# Designing a minibinder against a DUF4232 domain protein

The surface covered by this binder combined strands and loops, with a patch of hydrophobic side chains, several arginines, some acidic residues and backbone groups available for hydrogen bonding. It belonged to a DUF4232 domain-containing protein from Streptosporangiales.

Target sequence, possibly a single domain of the protein: MKALIVTGAMLGTIAAATVPAQAAGAQAEAQPVQCTAGRLKAQVGRIDPAAGNRFAPLVLTNVSGRSCWTRGFVGLIMIDAHRDALTTRVRRDGPAGPRVVLAPGGRAVARLHWGAVETGAETSCPAPSGLLVIPPDERAFLDIPFKADRVCDHGLIRVGPLKKG

Starting design, a helical minibinder of 89 residues: SVYEKLLEAKTVEEHYEARAKIYELIQEAVKNEDPEALRKLISVLDTLIAEAEPKIDDEDFLQIYLNYVFQRESAQRRLNEVLAKLAAQ

Here is the predicted structure of the unmutated complex.
């Protein structure tokens, strides 16, 4: 009778890896949460001029103690020195990239691009002192310094997708 | 009225134009210390917010909605400042 061979039948029961504990641990570790506004700090890096164009990195840093993911495009609202909302037009530049997983202290970067020369009949351009940054899938704002002489074409900022920094 | 014209905004571009005009009107009302103009602008913003809210699954309308929400908060803060200034006179 093959039961003697399965005397190693204790094999199935003695195959001693407790699958439930291992599976639970693996699943918990495999799914970081999405980065929320409360997990992030934002800053605008150096503004690089190129003729009538301006470029700057917008850096989001995971300041929580746990990994989180982000993907896509931030929303933006420029504010003036009196904290009043300036007109702000956001255009997404290119397709959304893949998810970016940020370990504690990890950074994601979106490229900002705007024009500093009046367009059409425009006679003045918004001049921000601050920027409200809306992380993807959020309604909360990160409120940061952002000083630019002029953001022309009626406050148009082109925003690249968030990429691992 | 200028207020009724603002409420005619429908497209994404028309909403950006409306926001620019509302900013100018808020600055004018603050300069003139005119709380009634600020109250009217808040009412306009409340209507525009309510009209945009069902459309926020669209990323452009989410941006528009959040802009109006923040602009309404700015207008309310400026209204409170003007009222405090007038009460101190």
């Amino acid at each position: 009778m093959k039961a003697l061979i399965v005397t190693g039948a204790m094999l199935g029961t003695i195959a001693a890896a407790t699958v439930p504990a291992q599976a639970a641990g693996a699943q918990a570790e495999a799914q970081p949460v999405q980065c929320t506004a409360g997990r992030l700090k934002a800053q605008v890096g150096r503004i690089d001029p190129a003729a009538g164009n301006r470029f700057a990195p917008l850096v989001l840093t995971n300041v929580s103690g746990r990994s989180c993911w982000t993907r896509g495009f931030v929303g933006l609202i420029m504010i003036d020195a009196h904290r009043d909302a300036l007109t702000t037009r956001v255009r997404r530049d290119g397709p959304a990239g893949p998810r970016v997983v940020l370990a504690p202290g990890g950074r994601a970067v979106a490229r900002l691009h705007w024009g500093a020369v009046e367009t059409g009949a425009e006679t003045s351009c918004p001049a921000p002192s601050g920027l409200l940054v809306i992380p993807p899938d959020e309604r909360a704002f990160l409120d940061i310094p952002f000083k630019a002489d002029r953001v022309c074409d009626h406050g148009l900022i082109r925003v690249g997708p968030l990429k691992k920094g | 009225s200028v207020y009724e014209k603002l409420l005619e905004a429908k497209t994404v571009e028309e909403h950006y134009e409306a926001r620019a005009k509302i900013y100018e009107l808020i600055q004018e009302a603050v300069k003139n210390e005119d709380p009634e103009a600020l109250r009217k602008l808040i009412s306009v913003l409340d209507t525009l917010i309510a009209e945009a809210e069902p459309k926020i699954d669209d990323e452009d309308f989410l941006q528009i909605y959040l802009n109006y929400v923040f602009q309404r908060e700015s207008a309310q803060r400026r209204l409170n400042e003007v009222l405090a200034k007038l009460a101190a006179q």

All structures and binding effects described here were computed, not observed in experiments.

At the start, the binder's second helix reached target Arg89 through Glu13 and Tyr16, and the target loop around Leu86 through Tyr23. Its fourth helix set Leu66, Asn67 and Phe70 against the hydrophobic patch, while its Arg77 and Arg78 paired with target Asp84. A script chose the replacements, and each variant was built on and compared with the best design so far, called the incumbent.

1. The predicted effect of Asn67Arg and Arg77Tyr on binding was strongly negative. In the starting design, binder Asn67 rested against target Ile77, while binder Arg77 formed a salt bridge with target Asp84 and hydrogen bonds to the backbone of His82 and Arg83. The variant could not be placed reliably on the target, so its contacts were unknown. Either added bulk at position 67 or lost charge at 77 could have been responsible. The starting design remained the incumbent.

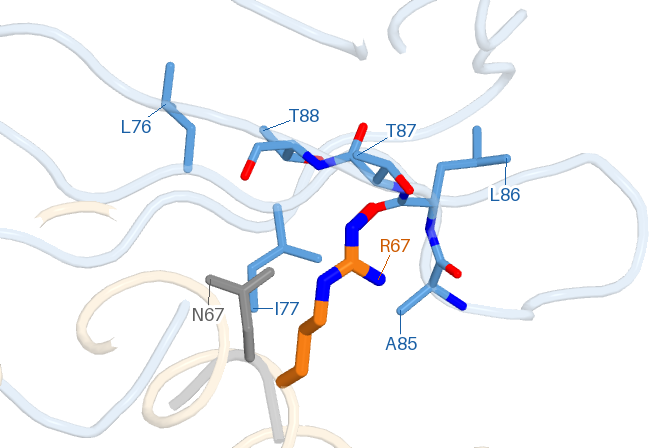
Asn67Arg is shown with the old side chain in gray, the new one in orange and target residues, including Ile77, Ala85 and Leu86, in blue. Throughout, dashed lines are the polar contacts of just the one model drawn; only those that persist from model to model count as bonds in the text.

2. The variant carrying Glu13Gln and Asn67Val behaved in the prediction as a weaker binder. On the second helix, Glu13 had formed salt bridges with target Arg89 and Arg91, whereas neutral glutamine found no lasting partner. Binder Val67 still touched target Ile77, but binder Gln63 lost contact with target Val90. The cost may have come from the missing charge, the branched nonpolar valine or both, and neither replacement was kept.

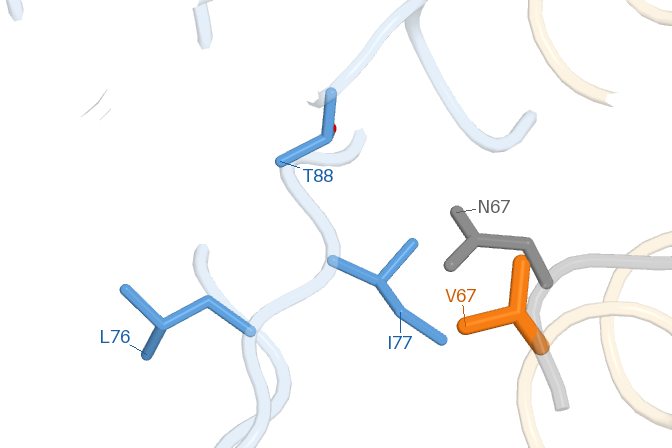
Asn67Val is shown beside target Leu76, Ile77 and Thr88.

3. Asn67Arg and Gln71Asp, both on the binder's fourth helix, had a neutral influence on predicted binding. Arg67 kept the contact with target Ile77 and added hydrogen bonds to the backbone of Ala85 and Leu86, while position 71 only grazed target Ala85 before and after. Losses may have offset the gain: binder Glu13 and Tyr16 let go of target Arg89, and binder Gln63 lost its bond to target Leu76. The incumbent stayed. Tolerance of Arg67 here made Arg77Tyr the likelier culprit in the first variant.

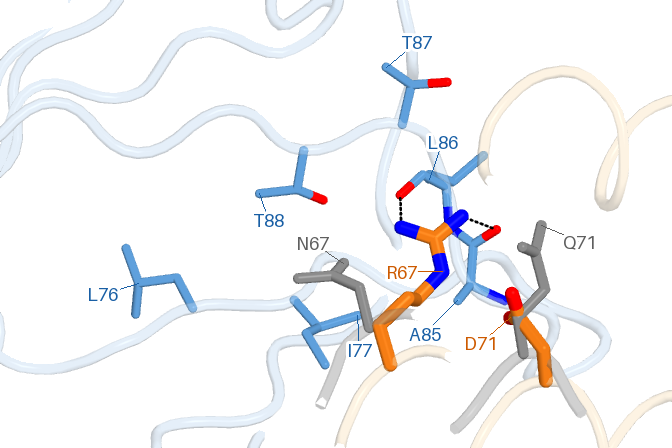
Asn67Arg and Gln71Asp are shown with target Ile77, Ala85 and Leu86.

4. The Leu66Phe and Asn67Leu variant was predicted to perform worse against the target than the incumbent, and was dropped. Binder Leu66 had nestled against target Ile134, Arg139 and Phe141, and phenylalanine traded the Phe141 contact for Glu138. Binder Leu67 met target Ile77 as asparagine had. Farther away, binder Tyr23 and Gln27 lost hydrogen bonds to target Asp80 and Asp84, respectively, suggesting that the bulkier pair shifted how the helices sat.

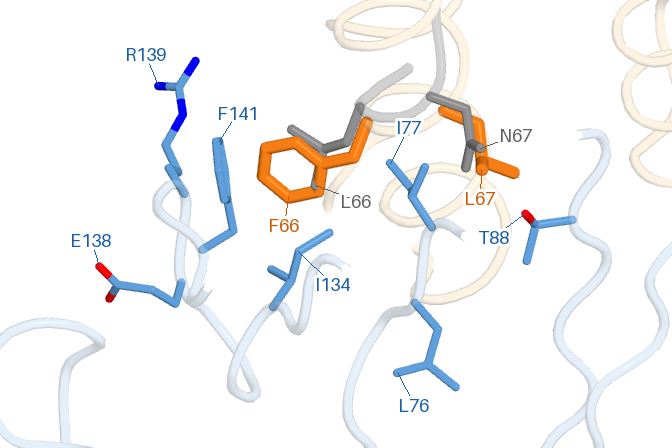
Leu66Phe and Asn67Leu are shown among target Ile77, Ile134, Glu138, Arg139 and Phe141.

5. Glu59Pro with Phe70Tyr was worth a look, because it improved predicted binding. Pro59, early in the fourth helix where proline is most easily accommodated, stayed against target Arg92 without the former salt bridge. Tyr70 retained the ring's contacts with target Ile77, Ile79, Ala85 and Leu132, though not Phe141. Binder Arg19 and Gln63 gained hydrogen bonds to the target backbone at Ala85 and Thr88, while binder Ser74 lost one at Arg83. A better seating of the helices was plausible, but neither replacement could be credited alone. Both entered the new incumbent.

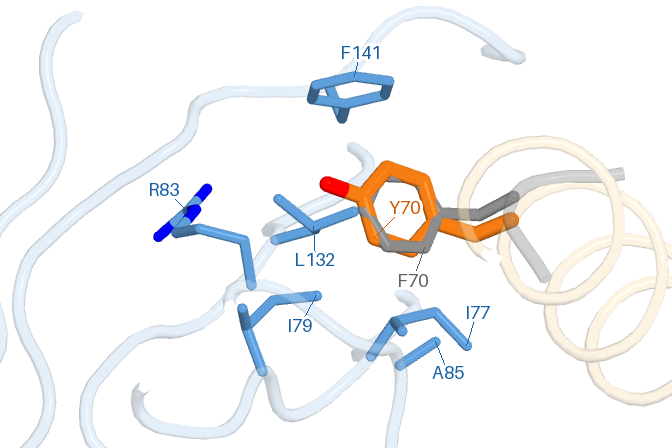
Phe70Tyr is shown with target Ile77, Ile79, Arg83, Ala85, Leu132 and Phe141.

6. The computed effect of Tyr23Ile and Leu66Asn on binding was positive. Binder Tyr23 had been leaning on target Leu86, and isoleucine touched both Leu86 and Thr87. At binder position 66, asparagine exchanged leucine's nonpolar contacts with target Ile77 and Ile134 for a hydrogen bond to the Glu138 backbone. Binder Tyr70 and Ser74 also gained hydrogen bonds, to the target's Arg83 backbone and Asp84. The pair may have fitted the target's loops better, although the recently gained bonds to Ala85 and Thr88 disappeared. Both replacements were carried forward.

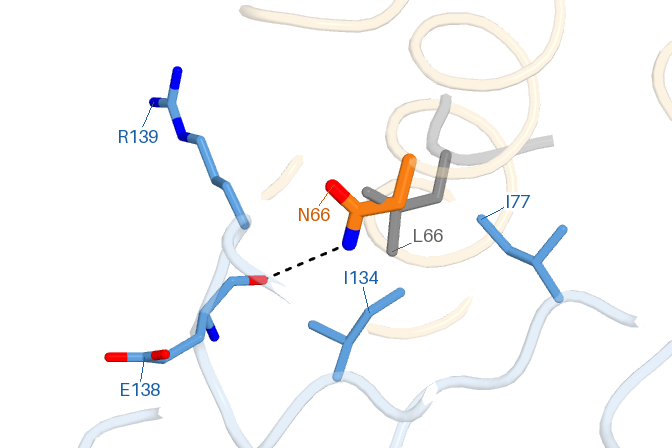
Leu66Asn is shown near target Ile77, Ile134, Glu138 and Arg139.

7. The variant with Glu33Asn and Asn67Thr behaved in the model as a binder equivalent to the incumbent. Position 33 lay in a binder loop and made no persistent target contact with either side chain. Thr67 only brushed target Ile77, which binder Tyr70 also stopped touching, while binder Ile23 picked up target Ala85. A small polar residue thus seemed acceptable at 67, but the incumbent was retained.

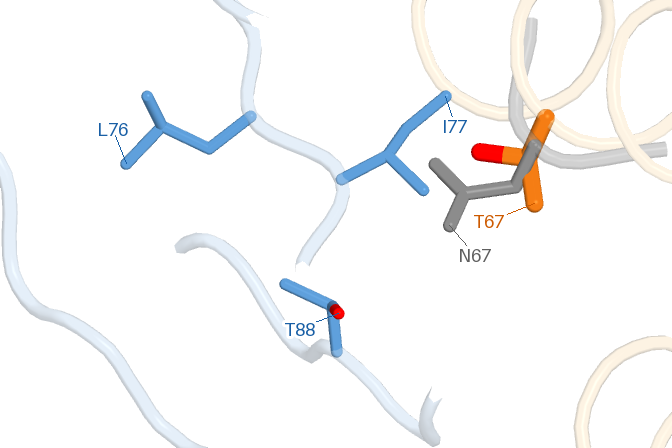
Asn67Thr is shown beside target Leu76, Ile77 and Thr88.

8. Arg19Gln and Tyr65Phe, on the binder's second and fourth helices, favored predicted binding. Arg19 had only skimmed target Leu86 through Thr88, and glutamine made no stable contact. Phe65 lay against target Arg139 as tyrosine had, minus the hydrogen bond. Binder Asn67 swapped its contact with target Ile77 for a bond to the Thr88 backbone, and binder Asn66 lost its bond to target Glu138. Removing a poorly used positive charge near an arginine-rich surface may have helped, but the contacts offered no clear explanation. This variant became the incumbent.

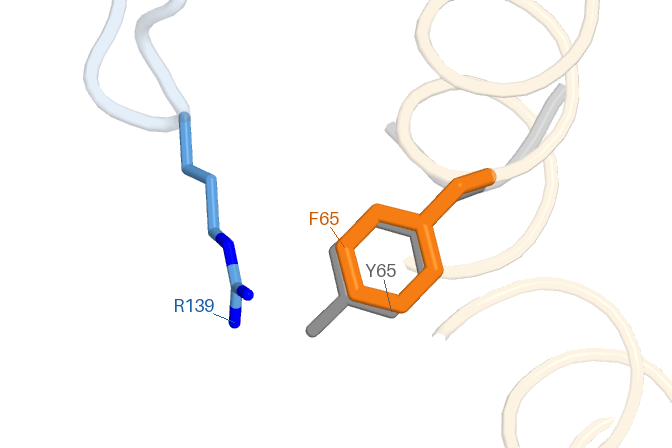
Tyr65Phe is shown next to target Arg139.

9. The Tyr16Glu and Tyr70Val variant was predicted to perform on par with the incumbent. Glu16 gave up tyrosine's hydrogen bond to the target Val90 backbone but formed salt bridges with Arg89 and Arg91, as binder Glu13 lost its own to Arg89. Val70 reached only target Ile77 and Leu132, giving up Ile79, Ala85, Phe141 and the bond to Arg83. Better charge pairing may have balanced poorer coverage of the hydrophobic patch. Neither replacement was adopted.

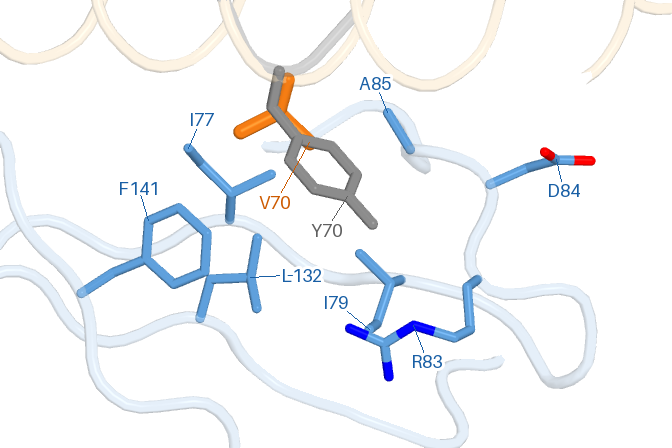
Tyr70Val is shown with target Ile77, Ile79, Ala85, Leu132 and Phe141.

10. Glu13Leu with Leu62Val deserved a look, because it left predicted binding about where it was. Leu13 lost the salt bridge to target Arg89, and Val62 lost leucine's faint contact with target Asp137 and Glu138. The incumbent stayed, though neither interaction appeared essential. In hindsight, this cast some suspicion on Asn67Val in the second variant, albeit in a different background.

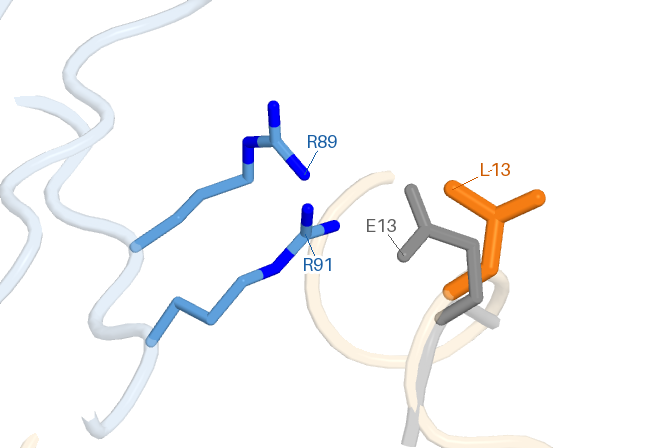
Glu13Leu is shown with target Arg89 and Arg91.

11. The modelled effect of Tyr16Pro and Ile23Val on binding was negative. Pro16 still touched target Arg89 but lost the hydrogen bond to Val90, and binder Glu13 lost its salt bridge. Where binder Ile23 had spanned target Ala85, Leu86 and Thr87, the shorter valine met only Leu86. Proline, lacking a backbone amide hydrogen, may have disturbed the second helix, and the thinner loop contact may also have mattered. The pair was discarded.

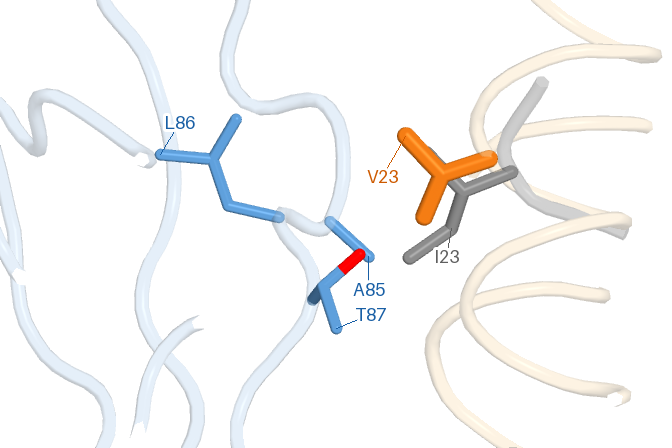
Ile23Val is shown alongside target Ala85, Leu86 and Thr87.

12. The variant combining Ala20Glu and Asp60Asn behaved as the incumbent's equal in predicted binding. Ala20, on the second helix, had scarcely reached target Thr87. Glutamate lay against Thr87 and His154, hydrogen-bonded to that histidine and formed a salt bridge with target Arg89. On the fourth helix, Asn60 reduced aspartate's salt bridge with target Arg92 to a hydrogen bond. The changes may have cancelled or each mattered little, and the incumbent stood.

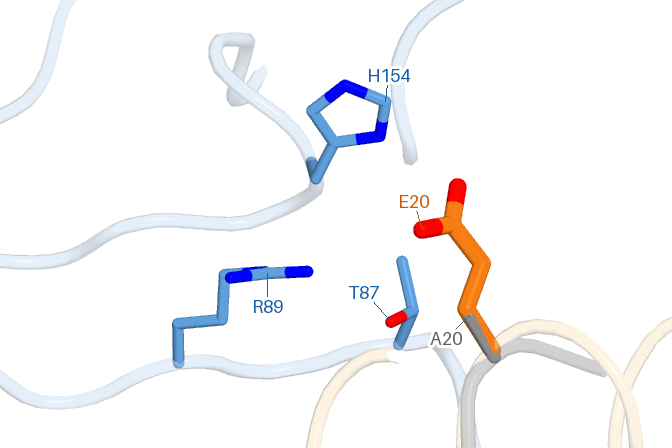
Ala20Glu is shown with target Thr87, Arg89 and His154.

13. Gln63Glu and Phe65Leu, within the binder's fourth helix, had a neutral influence on computed binding and were not kept. Glu63 preserved glutamine's hydrogen bond to the target Leu76 backbone and its contact with Val90, and added Gly75. Leu65 made only glancing contact with target Arg139, where the ring had rested, while binder Asn66 regained its bond to target Glu138. Glutamate's similar length and polar tip probably let it stand in for glutamine.

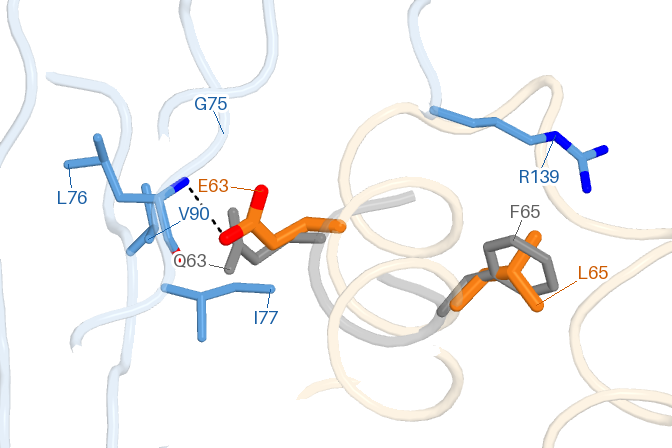
Gln63Glu and Phe65Leu are shown with target Gly75, Leu76, Val90 and Arg139.

14. The Ala20Gln and Asp60Glu variant was expected to bind about as well as the incumbent. Unlike alanine, Gln20 settled against target Thr87 and His154 and hydrogen-bonded to the latter. Glu60 kept aspartate's charge but lost the salt bridge to target Arg92, perhaps because its extra length misplaced the carboxylate. Again a gain at binder position 20 accompanied a loss at 60, and the incumbent was unchanged.

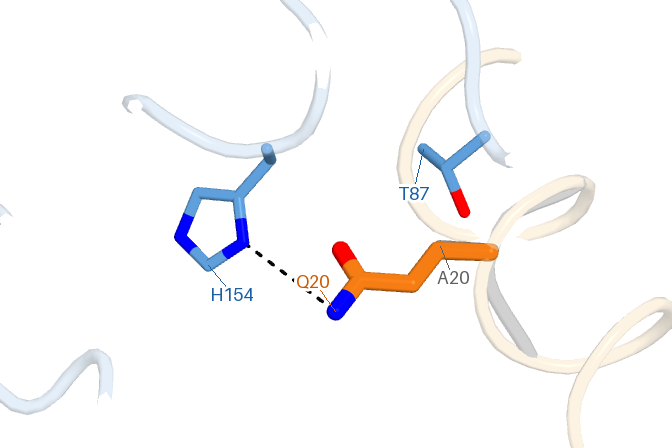
Ala20Gln is shown beside target Thr87 and His154.

15. Ala20His with Asn66Ile merited a look, because it hardly moved predicted binding. His20 contacted target Thr87 and His154, with a hydrogen bond to the threonine. Ile66 pressed against target Ile77, Ile134 and Arg139, which asparagine had only brushed. The contacts did not explain why a fuller interface brought no benefit, and neither replacement was carried forward.

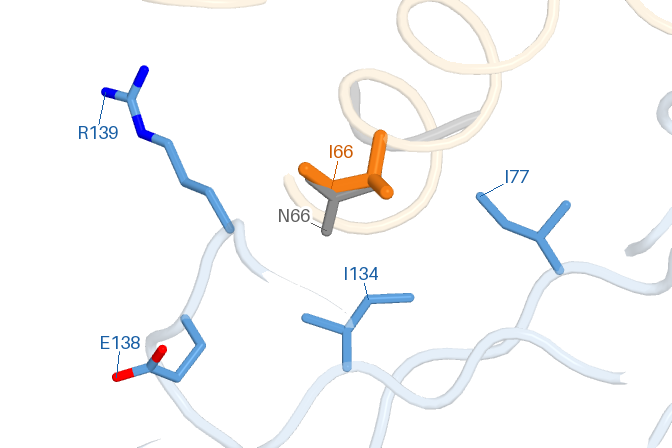
Asn66Ile is shown among target Ile77, Ile134, Glu138 and Arg139.

16. The predicted effect of Asp60Arg and Gln63Val on binding was strongly negative. Arg60 lost aspartate's salt bridge with target Arg92 and found no other partner. Val63 lost glutamine's bond to the target Leu76 backbone and its contact with Val90, merely grazing Gly75 and Leu76. Since asparagine and glutamate had been tolerated at 60, and glutamate at 63, charge repulsion and the loss of a long polar side chain were both plausible causes. The incumbent stayed.

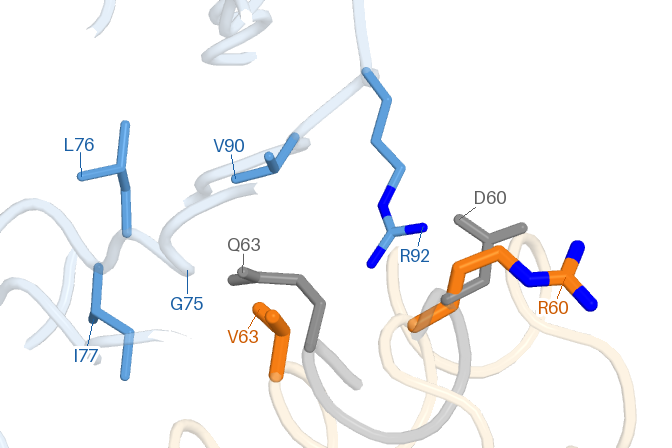
Gln63Val and Asp60Arg are shown with target Gly75, Leu76, Val90 and Arg92.

The best design overall was the eighth variant, which carried Arg19Gln, Tyr23Ile, Glu59Pro, Tyr65Phe, Leu66Asn and Phe70Tyr. It was predicted to bind far better than the starting design, with a confidently modelled interface.

Final sequence: SVYEKLLEAKTVEEHYEAQAKIIELIQEAVKNEDPEALRKLISVLDTLIAEAEPKIDDPDFLQIFNNYVYQRESAQRRLNEVLAKLAAQ

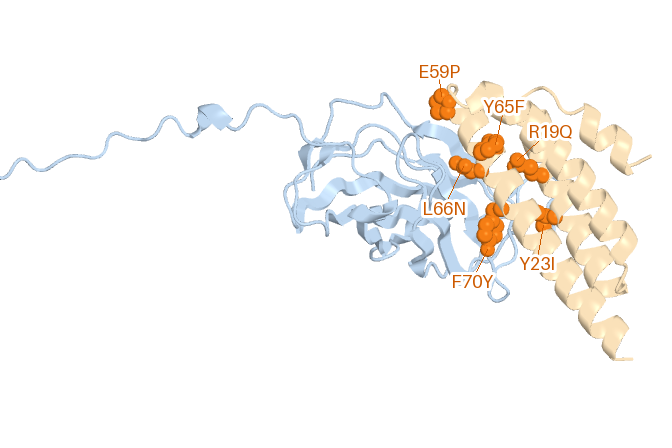
The whole final complex is shown with the target in pale blue, the binder in pale orange and the side chains that differ from the start as orange spheres.

Because replacements came in pairs, preferences at single positions remained inferences. The predictions favored a binder with tyrosine at 70, covering the hydrophobic patch around target Ile77 and Leu132 while bonding to the Arg83 backbone, although valine was tolerated alongside binder Glu16. They also favored isoleucine at 23 along the target's Ala85 to Thr87 loop, proline at 59 against target Arg92 and phenylalanine at 65 against target Arg139.

Around these, the predictions supported polar partners on the binder: glutamine or glutamate at 63 for the target Leu76 backbone, arginines at 77 and 78 for target Asp84, an acidic or neutral polar residue at 60 near target Arg92, and tyrosine or glutamate at 16 for target Arg89. Binder positions 13, 20 and 66 accepted varied chemistry, and extra contacts at 20 and 66 brought no evident gain. The changes to avoid, each seen in a pair with poorer predicted binding, were proline at 16, valine at 23 or 63, arginine at 60, phenylalanine at 66, valine or leucine at 67, and tyrosine in place of the arginine at 77.